Designing a two-helix minibinder against an archaeal NT5C protein

What gives this site its character? Above all it is a phenylalanine, held in a loop of the target where one helix of the binder can lie across it. The target is the cytosolic type C 5' nucleotidase, deoxy (pyrimidine), or NT5C, from Archaea; enzymes of this family remove phosphate from nucleotides. The binder is a minibinder of 64 residues. No laboratory measurement of binding enters this account: the structures and the outcomes are all computed.

The target chain reads: MKIGIDIDGVISNFVKTFARIVKNKYEIALKEEEIFCHDLFQVLGIPEEEAKELIRETLTQDLTLIPRARWGINELKQEHEIYLISARFKDLTTITENWLKSKKIPYDKILYLDEGNKHQASLQLDVIIEDNLKDAIGWLGKVKEILIFDHPWNRSLDVKKSFHRVRNWSEIVEFVKLASKITCSTHYSSTT
The starting binder reads: NRMLRRIIAELRQHIALVQRMMREIGGDEGSPEYQILQDVLEELQEILARAIAELEAREARENQ

Backbone model:
Amino acid sequence: MKIGIDIDGVISNFVKTFARIVKNKYEIALKEEEIFCHDLFQVLGIPEEEAKELIRETLTQDLTLIPRARWGINELKQEHEIYLISARFKDLTTITENWLKSKKIPYDKILYLDEGNKHQASLQLDVIIEDNLKDAIGWLGKVKEILIFDHPWNRSLDVKKSFHRVRNWSEIVEFVKLASKITCSTHYSSTT
Amino acid sequence: NRMLRRIIAELRQHIALVQRMMREIGGDEGSPEYQILQDVLEELQEILARAIAELEAREARENQ
Repeated sequence: MKIGIDIDGVISNFVKTFARIVKNKYEIALKEEEIFCHDLFQVLGIPEEEAKELIRETLTQDLTLIPRARWGINELKQEHEIYLISARFKDLTTITENWLKSKKIPYDKILYLDEGNKHQASLQLDVIIEDNLKDAIGWLGKVKEILIFDHPWNRSLDVKKSFHRVRNWSEIVEFVKLASKITCSTHYSSTT
Repeated sequence: NRMLRRIIAELRQHIALVQRMMREIGGDEGSPEYQILQDVLEELQEILARAIAELEAREARENQ
């Protein structure tokens, strides 16, 4: 199968580093549960251009991984094509790819697409894993399976028929394994 | 209450996005893609209605 994977919030623990930078600069103890949207200037009450600078600073750090992300991607890569699909700023592609290499994250292709417009890629993905509800909605009707990586900022949407919520990388690996078997079984099923 | 207002604002943005995607499909309203979007829109509107009702109930209690 072709598996699309978002980077931040699925592979990288962006919020952990972002919260540390915010606390150091503004003395605001930002809890993960308080990060509900992408308009970080509204969350922090700062100018939008200043929020963008914090995001850039965060993306240049040695970000930690979401637990078991490296293991999970290596498991998927054994039988599937891995497409990293990122809304990171396009001028940060070198930093991003160096970080992925340093964390030993394998992938077949990486695409940098605007937030809310990721679905414009003609990739014919079987599975997409997102943490951002705006991006997940953009995939509706275009990808067979849409997994939501559970975080506080995506719990306002619980459309159970259209999305599959996963809590960790073990659940992703298990879901993809089952989805792969169902696809194969459906192809050869229904002989009397 | 501030968290709940934020959730409401996000739901309105998600509804607007789904409605835009449905308009972009336009003349193929019978398609499986359009039907998926319509089902999601209905559920988002239901979730929004519940969130608004909860906010109004909380504000009414605080003003007493």

Where do the two proteins meet at the start? The phenylalanine is the target's Phe36. Nearby, a target helix offers Leu133, Lys134 and Ile137, and loops add Leu140, Leu157 and Val159. The binder's helix 1 covers Phe36 and the target helix, while its helix 2 covers the loops. Each step below makes a pair of changes to the incumbent, the best design so far.

What happens with p.Arg6Ser/p.Ile36Lys? In the incumbent, Arg6 on helix 1 rests against the target's Phe36, and Ile36 on helix 2 against its Leu140. The new design is predicted to bind about as well, so the incumbent stays. Ser6 still meets Phe36, but Lys36 only grazes Gly141 and Ser162. The binder's Glu43 gains a hydrogen bond to the backbone of the target's Lys161, which may offset the nonpolar contact lost at Leu140.

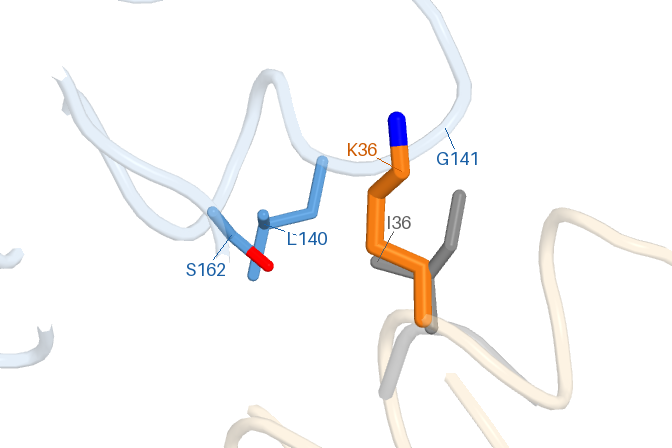
Close-up of p.Ile36Lys with the target's Leu140, Gly141 and Ser162; the old side chain is gray, the new one orange and the target's residues blue. Throughout, dashed lines are the polar contacts of just the one model drawn; a bond that most other predictions lack is treated as absent in the text.

How does helix 1 respond to p.Glu10Asn/p.Val18Met? Glu10 lightly touches the target's Phe36 and Cys37, and Val18 lightly touches Ile137. Again the prediction is binding at about the same level, and the incumbent is kept. Asn10 sits more firmly on Phe36 and Cys37, and the longer Met18 reaches both Ile137 and Leu140. Why these fuller contacts bring no clear gain is not something the model's contacts explain.

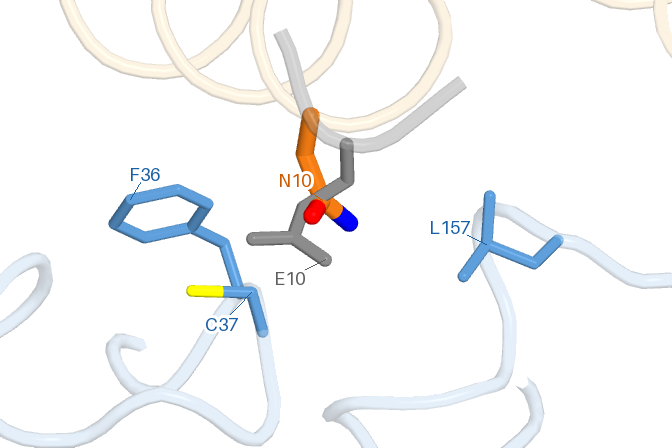
Close-up of p.Glu10Asn with the target's Phe36, Cys37 and Leu157.

And if position 10 becomes aromatic, in p.Glu10Phe/p.Ile47Asn? Glu10 has the same light contacts as before, while Ile47 on helix 2 brushes the target's Ser156 and Asp158. This design is predicted to bind far worse, and the incumbent stands. The model finds no placement it can trust, so there are no new contacts to read. Phe10 may be too bulky for its place, but Asn47 could equally be at fault.

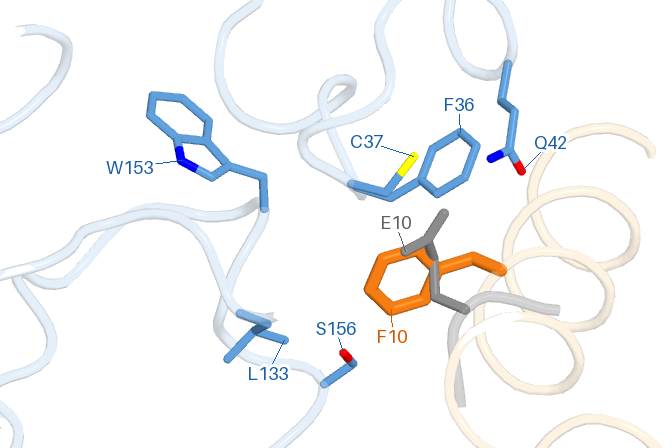
Close-up of p.Glu10Phe with the target's Phe36, Cys37, Gln42, Leu133, Trp153 and Ser156.

What does p.Gln13Ser/p.Glu43Leu do? Gln13 has no steady contact with the target, whereas Glu43 on helix 2 lies against Val159, beside the target's Lys160 and Lys161. The pair is predicted to bind far worse and is not carried forward. The binding pose becomes unreliable. Losing a negative charge close to two lysines is a plausible cause, and Gln13's lack of contact makes position 43 the likelier culprit, though not a proven one.

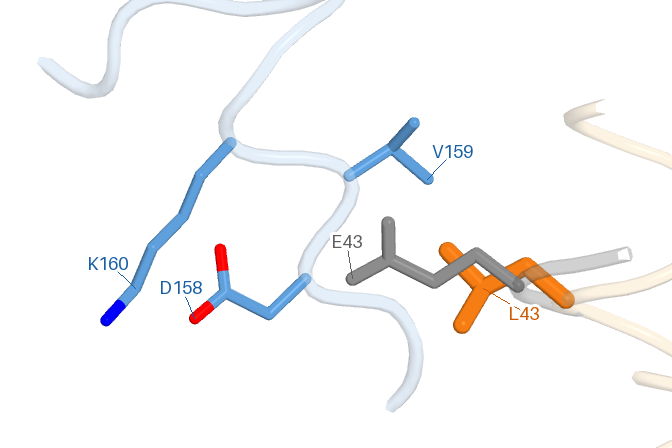
Close-up of p.Glu43Leu with the target's Asp158, Val159 and Lys160.

Does a ring fare differently there, as in p.Met3Gln/p.Glu43Phe? Met3, near the start of helix 1, brushes the target's Glu33 and Phe36; Glu43 rests on Val159. Binding is predicted to be far worse, so the incumbent remains. Once more no dependable pose emerges. Phe43 also lacks the negative charge, which fits the same inference, but Gln3 puts a polar group near Phe36 and may share the blame.

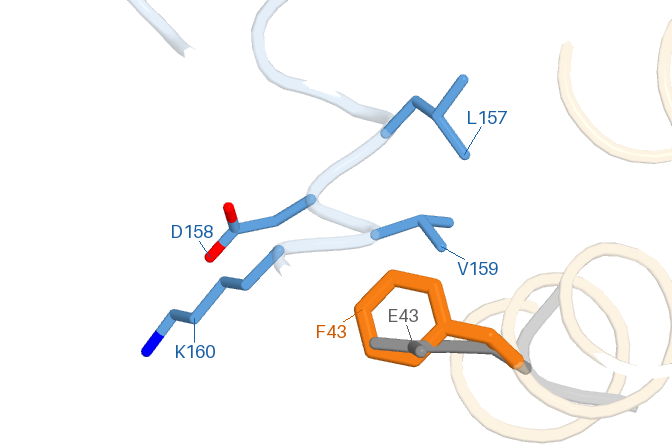
Close-up of p.Glu43Phe, laid onto the earlier design's pose, with the target's Leu157, Asp158, Val159 and Lys160.

What if the charge is reversed, in p.Glu43Arg/p.Leu44Phe? Glu43 sits on the target's Val159 and its neighbor Leu44 on Leu157. The outcome is a design predicted to bind far worse, and the incumbent is unchanged. The model cannot place the binder with confidence. Arg43 would bring a positive charge towards the target's lysines, a likely source of repulsion, yet the larger Phe44 arrives in the same step and cannot be cleared.

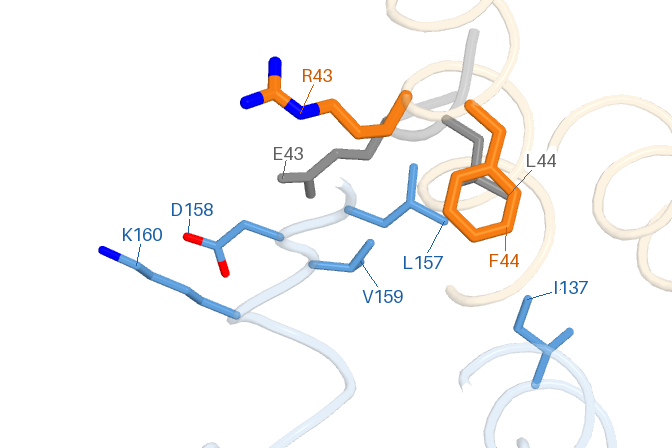
Close-up of p.Glu43Arg/p.Leu44Phe with the target's Ile137, Leu157, Asp158, Val159 and Lys160.

Can a small polar residue stand in for the glutamate, as in p.Glu10Arg/p.Glu43Thr? Glu10 lightly touches the target's Phe36 and Cys37, and Glu43 covers Val159. This too is predicted to bind far worse, leaving the incumbent in place. The pose is lost. Thr43 is polar but uncharged, so if position 43 is responsible, polarity alone seems not to be enough; Arg10, however, alters the charge on helix 1 as well.

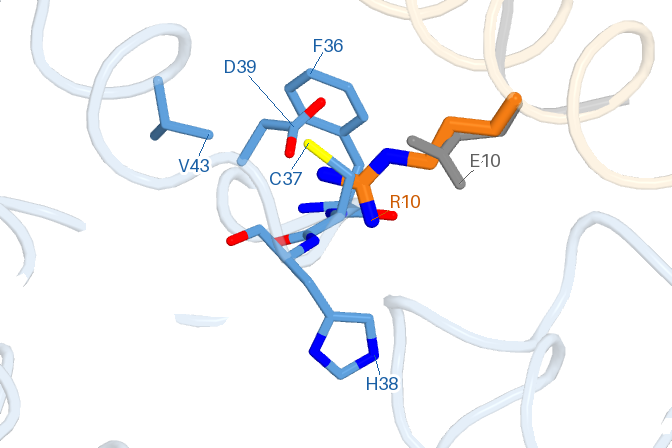
Close-up of p.Glu10Arg, laid onto the earlier design's pose, with the target's Phe36, Cys37, His38, Asp39 and Val43.

What do neighboring changes on helix 1 bring, in p.Ala9Arg/p.Glu10Gln? Ala9 has no steady contact, and Glu10 only skims Phe36 and Cys37. The design is predicted to bind better and becomes the new incumbent. Arg9 now grazes the target's Gln42, and Gln10 settles on Phe36. Elsewhere on helix 1, His14 adds Lys134 and Val18 firms up on Ile137. Arg9 is long enough to reach a residue that alanine cannot, which may help, but the two changes are not separated.

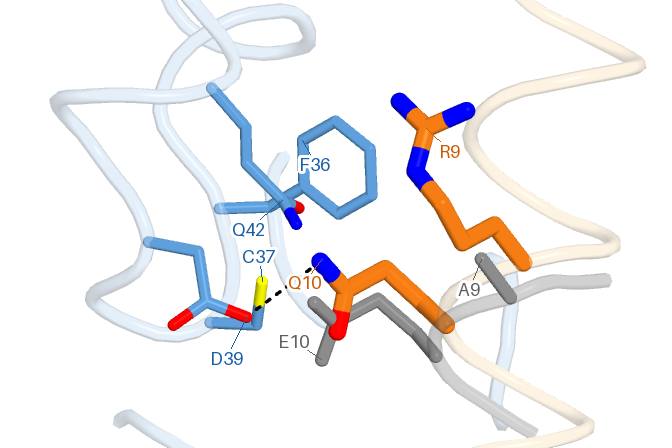
Close-up of p.Ala9Arg/p.Glu10Gln with the target's Phe36, Cys37, Asp39 and Gln42.

How does the new incumbent take p.Met3Leu/p.His14Phe? Met3 now lies against the target's Glu33, Glu34 and Phe36, and His14 against Leu133, Lys134 and Ile137. The result is predicted to bind worse, though the pose survives, and the incumbent is retained. Leu3 keeps only Phe36. Phe14 gains Leu157 but gives up Lys134, and Val18 loses Ile137. The shorter reach of Leu3 may be part of the cost; how much belongs to Phe14 is unknown.

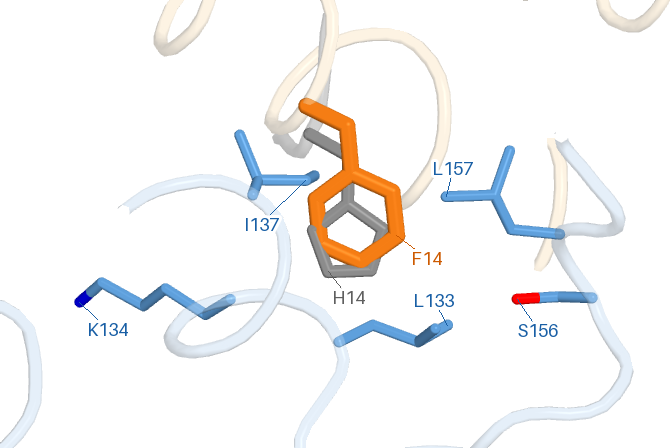
Close-up of p.His14Phe with the target's Leu133, Lys134, Ile137, Ser156 and Leu157.

What follows from trimming helix 2 with p.Leu37Val/p.Val40Ser? Leu37 rests on the target's Leu140, and Val40 on Leu140 and Phe163. The trimmed design is predicted to bind far worse, so nothing is carried forward. No credible pose remains. Both changes shrink the nonpolar surface offered to Leu140, and Ser40 is polar besides, which probably weakens this contact; which change matters more is not shown.

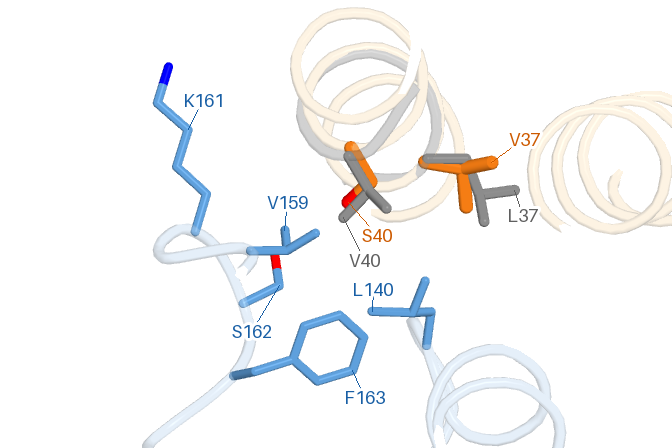
Close-up of p.Leu37Val/p.Val40Ser, laid onto the earlier design's pose, with the target's Leu140, Val159, Lys161, Ser162 and Phe163.

What becomes of p.Arg6Tyr/p.Ile36His? Arg6 lies on the target's Phe36 and Ile36 on its Leu140. Predicted binding is far worse, and the incumbent holds. The model again loses its grip on the pose. Polarity at position 36 is a weak explanation by itself, because Lys36 is tolerated alongside Ser6 in the first step. The bulky ring of Tyr6 may fit poorly, but the pair leaves this open.

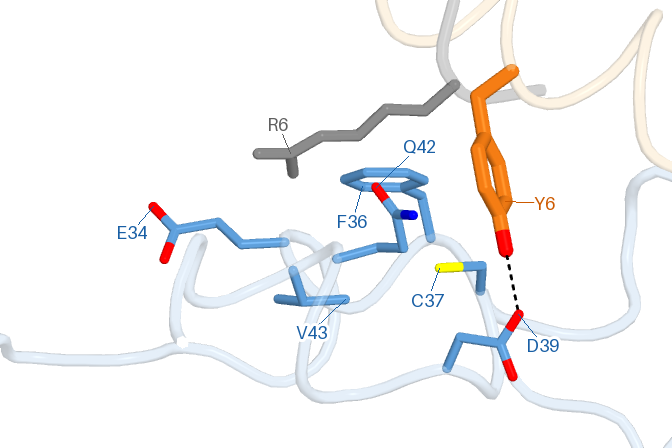
Close-up of p.Arg6Tyr with the target's Glu34, Phe36, Cys37, Asp39, Gln42 and Val43.

And p.His14Leu/p.Leu37Met, one change on each helix? His14 touches the target's Leu133, Lys134 and Ile137, while Leu37 touches Leu140. This design is predicted to bind better and takes over as the incumbent. Leu14 keeps all three of the histidine's contacts, and Met37 keeps Leu140. A nonpolar side chain plausibly suits Leu133 and Ile137 better than histidine does, but Met37 may contribute too.

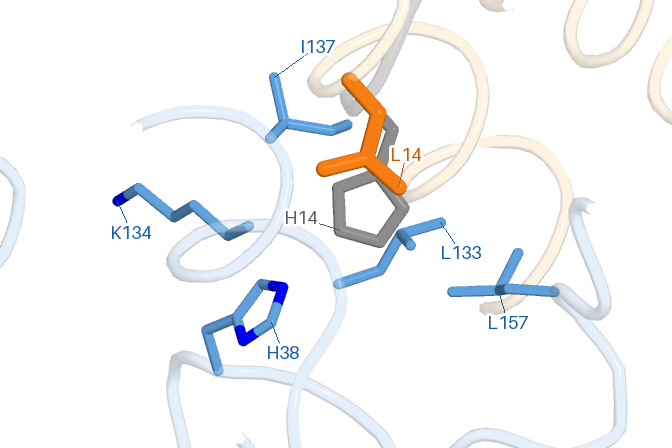
Close-up of p.His14Leu with the target's His38, Leu133, Lys134, Ile137 and Leu157.

What does p.Arg6Met/p.Leu44Ala change? In this incumbent, Arg6 lies against the target's Val43 and Leu44 against Val159. The pair is predicted to bind better, and it is now the incumbent. Met6 stays on Val43, while Ala44 moves to Leu157. The side chain of Arg2 gains a hydrogen bond to the backbone of Val43, and that of Gln10 gains one to the backbone of Trp153. Some contacts made by Met3, Ile7 and Leu11 are lost. Uncharged Met6 may suit Val43 better than arginine, though Ala44 shares any credit.

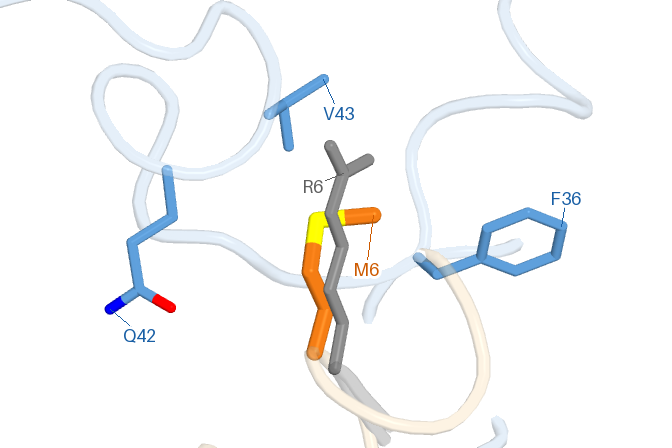
Close-up of p.Arg6Met with the target's Phe36, Gln42 and Val43.

What about p.Gln35Lys/p.Asn63Asp? Both residues are on helix 2, and neither has a steady contact with the target. The design is predicted to bind about equally well, and the incumbent stays. Lys35 and Asp63 make no steady contact either, so the likely reason is simply that these positions lie away from the interface.

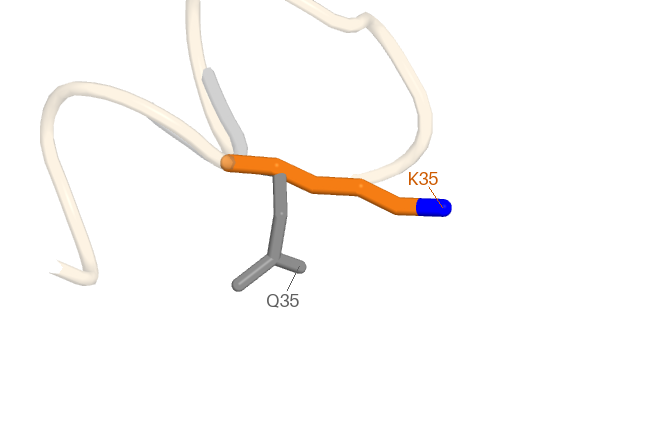
Close-up of p.Gln35Lys, with no target residue close enough to be drawn.

Does p.Arg12Ile/p.Ile47Ala matter? Arg12 has no steady contact, but Ile47 now rests against the target's Leu157. Predicted binding is much the same, so the incumbent is kept. Ile12 still touches nothing steadily, and the smaller Ala47 merely brushes Ser156. Leu14 also loses Leu157, while Met6 gains Phe36, a nonpolar contact that may make up for the losses.

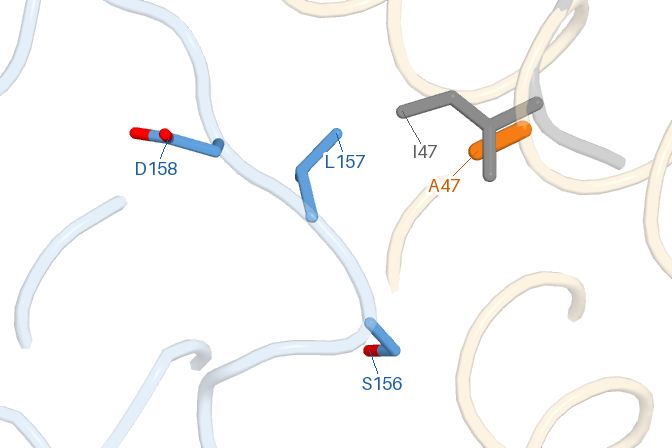
Close-up of p.Ile47Ala with the target's Ser156, Leu157 and Asp158.

What does p.Pro32Glu/p.Gln35Lys do near the start of helix 2? Neither Pro32 nor Gln35 has a steady contact with the target. The design is predicted to bind about as well as the incumbent, which is not replaced. Glu32 and Lys35 also stay clear of the target, which probably explains the small effect, although Ile7 loses its contact with Phe36.

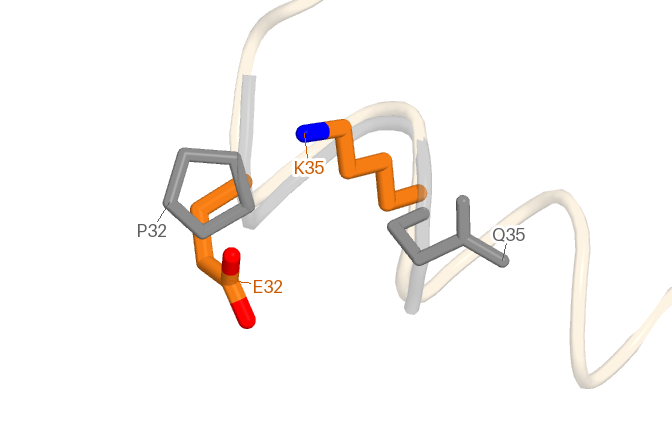
Close-up of p.Pro32Glu/p.Gln35Lys, with no target residue close enough to be drawn.

Which design is best overall? It is the incumbent that gained Met6 and Ala44, and it also carries Arg9, Gln10, Leu14 and Met37. It is predicted to bind far better than the starting design, with a confidently modelled interface.

The final binder reads: NRMLRMIIRQLRQLIALVQRMMREIGGDEGSPEYQIMQDVLEEAQEILARAIAELEAREARENQ

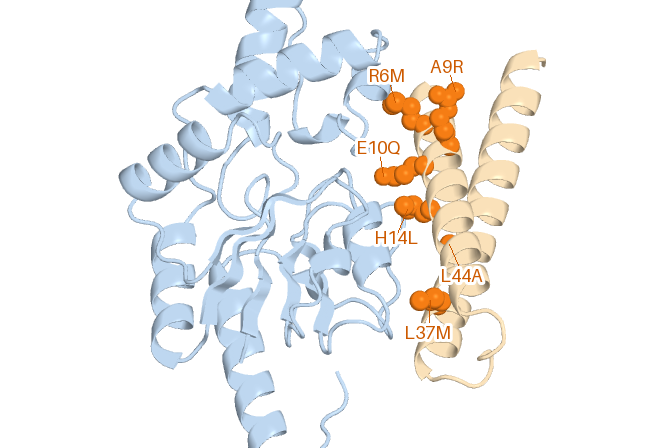
The whole final complex, with the target pale blue, the binder pale orange and the side chains that differ from the start shown as orange spheres.

What, then, does this target want from a binder? On helix 1, the predictions favor nonpolar side chains at positions 3 and 7 against Phe36, at 6 against Val43, and at 14, 17, 18 and 21 along the target helix around Ile137. Leucine does well at 14, whereas phenylalanine there, paired with Leu3, does not. Position 10 favors a neutral polar residue: glutamine holds Cys37, Ser156 and the backbone of Trp153, and asparagine is tolerated, while the designs with phenylalanine or arginine fail alongside other changes.

On helix 2, the predictions favor nonpolar residues at 37 and 40 near Leu140, and a small one at 44 beside Leu157. Position 36 suits isoleucine, though lysine is once tolerated. Glutamate at 43 looks worth keeping near the lysines: leucine, phenylalanine, arginine and threonine all coincide with a lost pose, but always with a second change present. Position 47 accepts alanine, so its contact seems less critical. Positions 12, 32, 35 and 63 make no steady contact, and changes there are predicted to matter little. The things to avoid are bulky rings at 6 and 10, loss of the negative charge at 43, and trimming at 37 and 40, each a cautious inference, since no change was tried alone.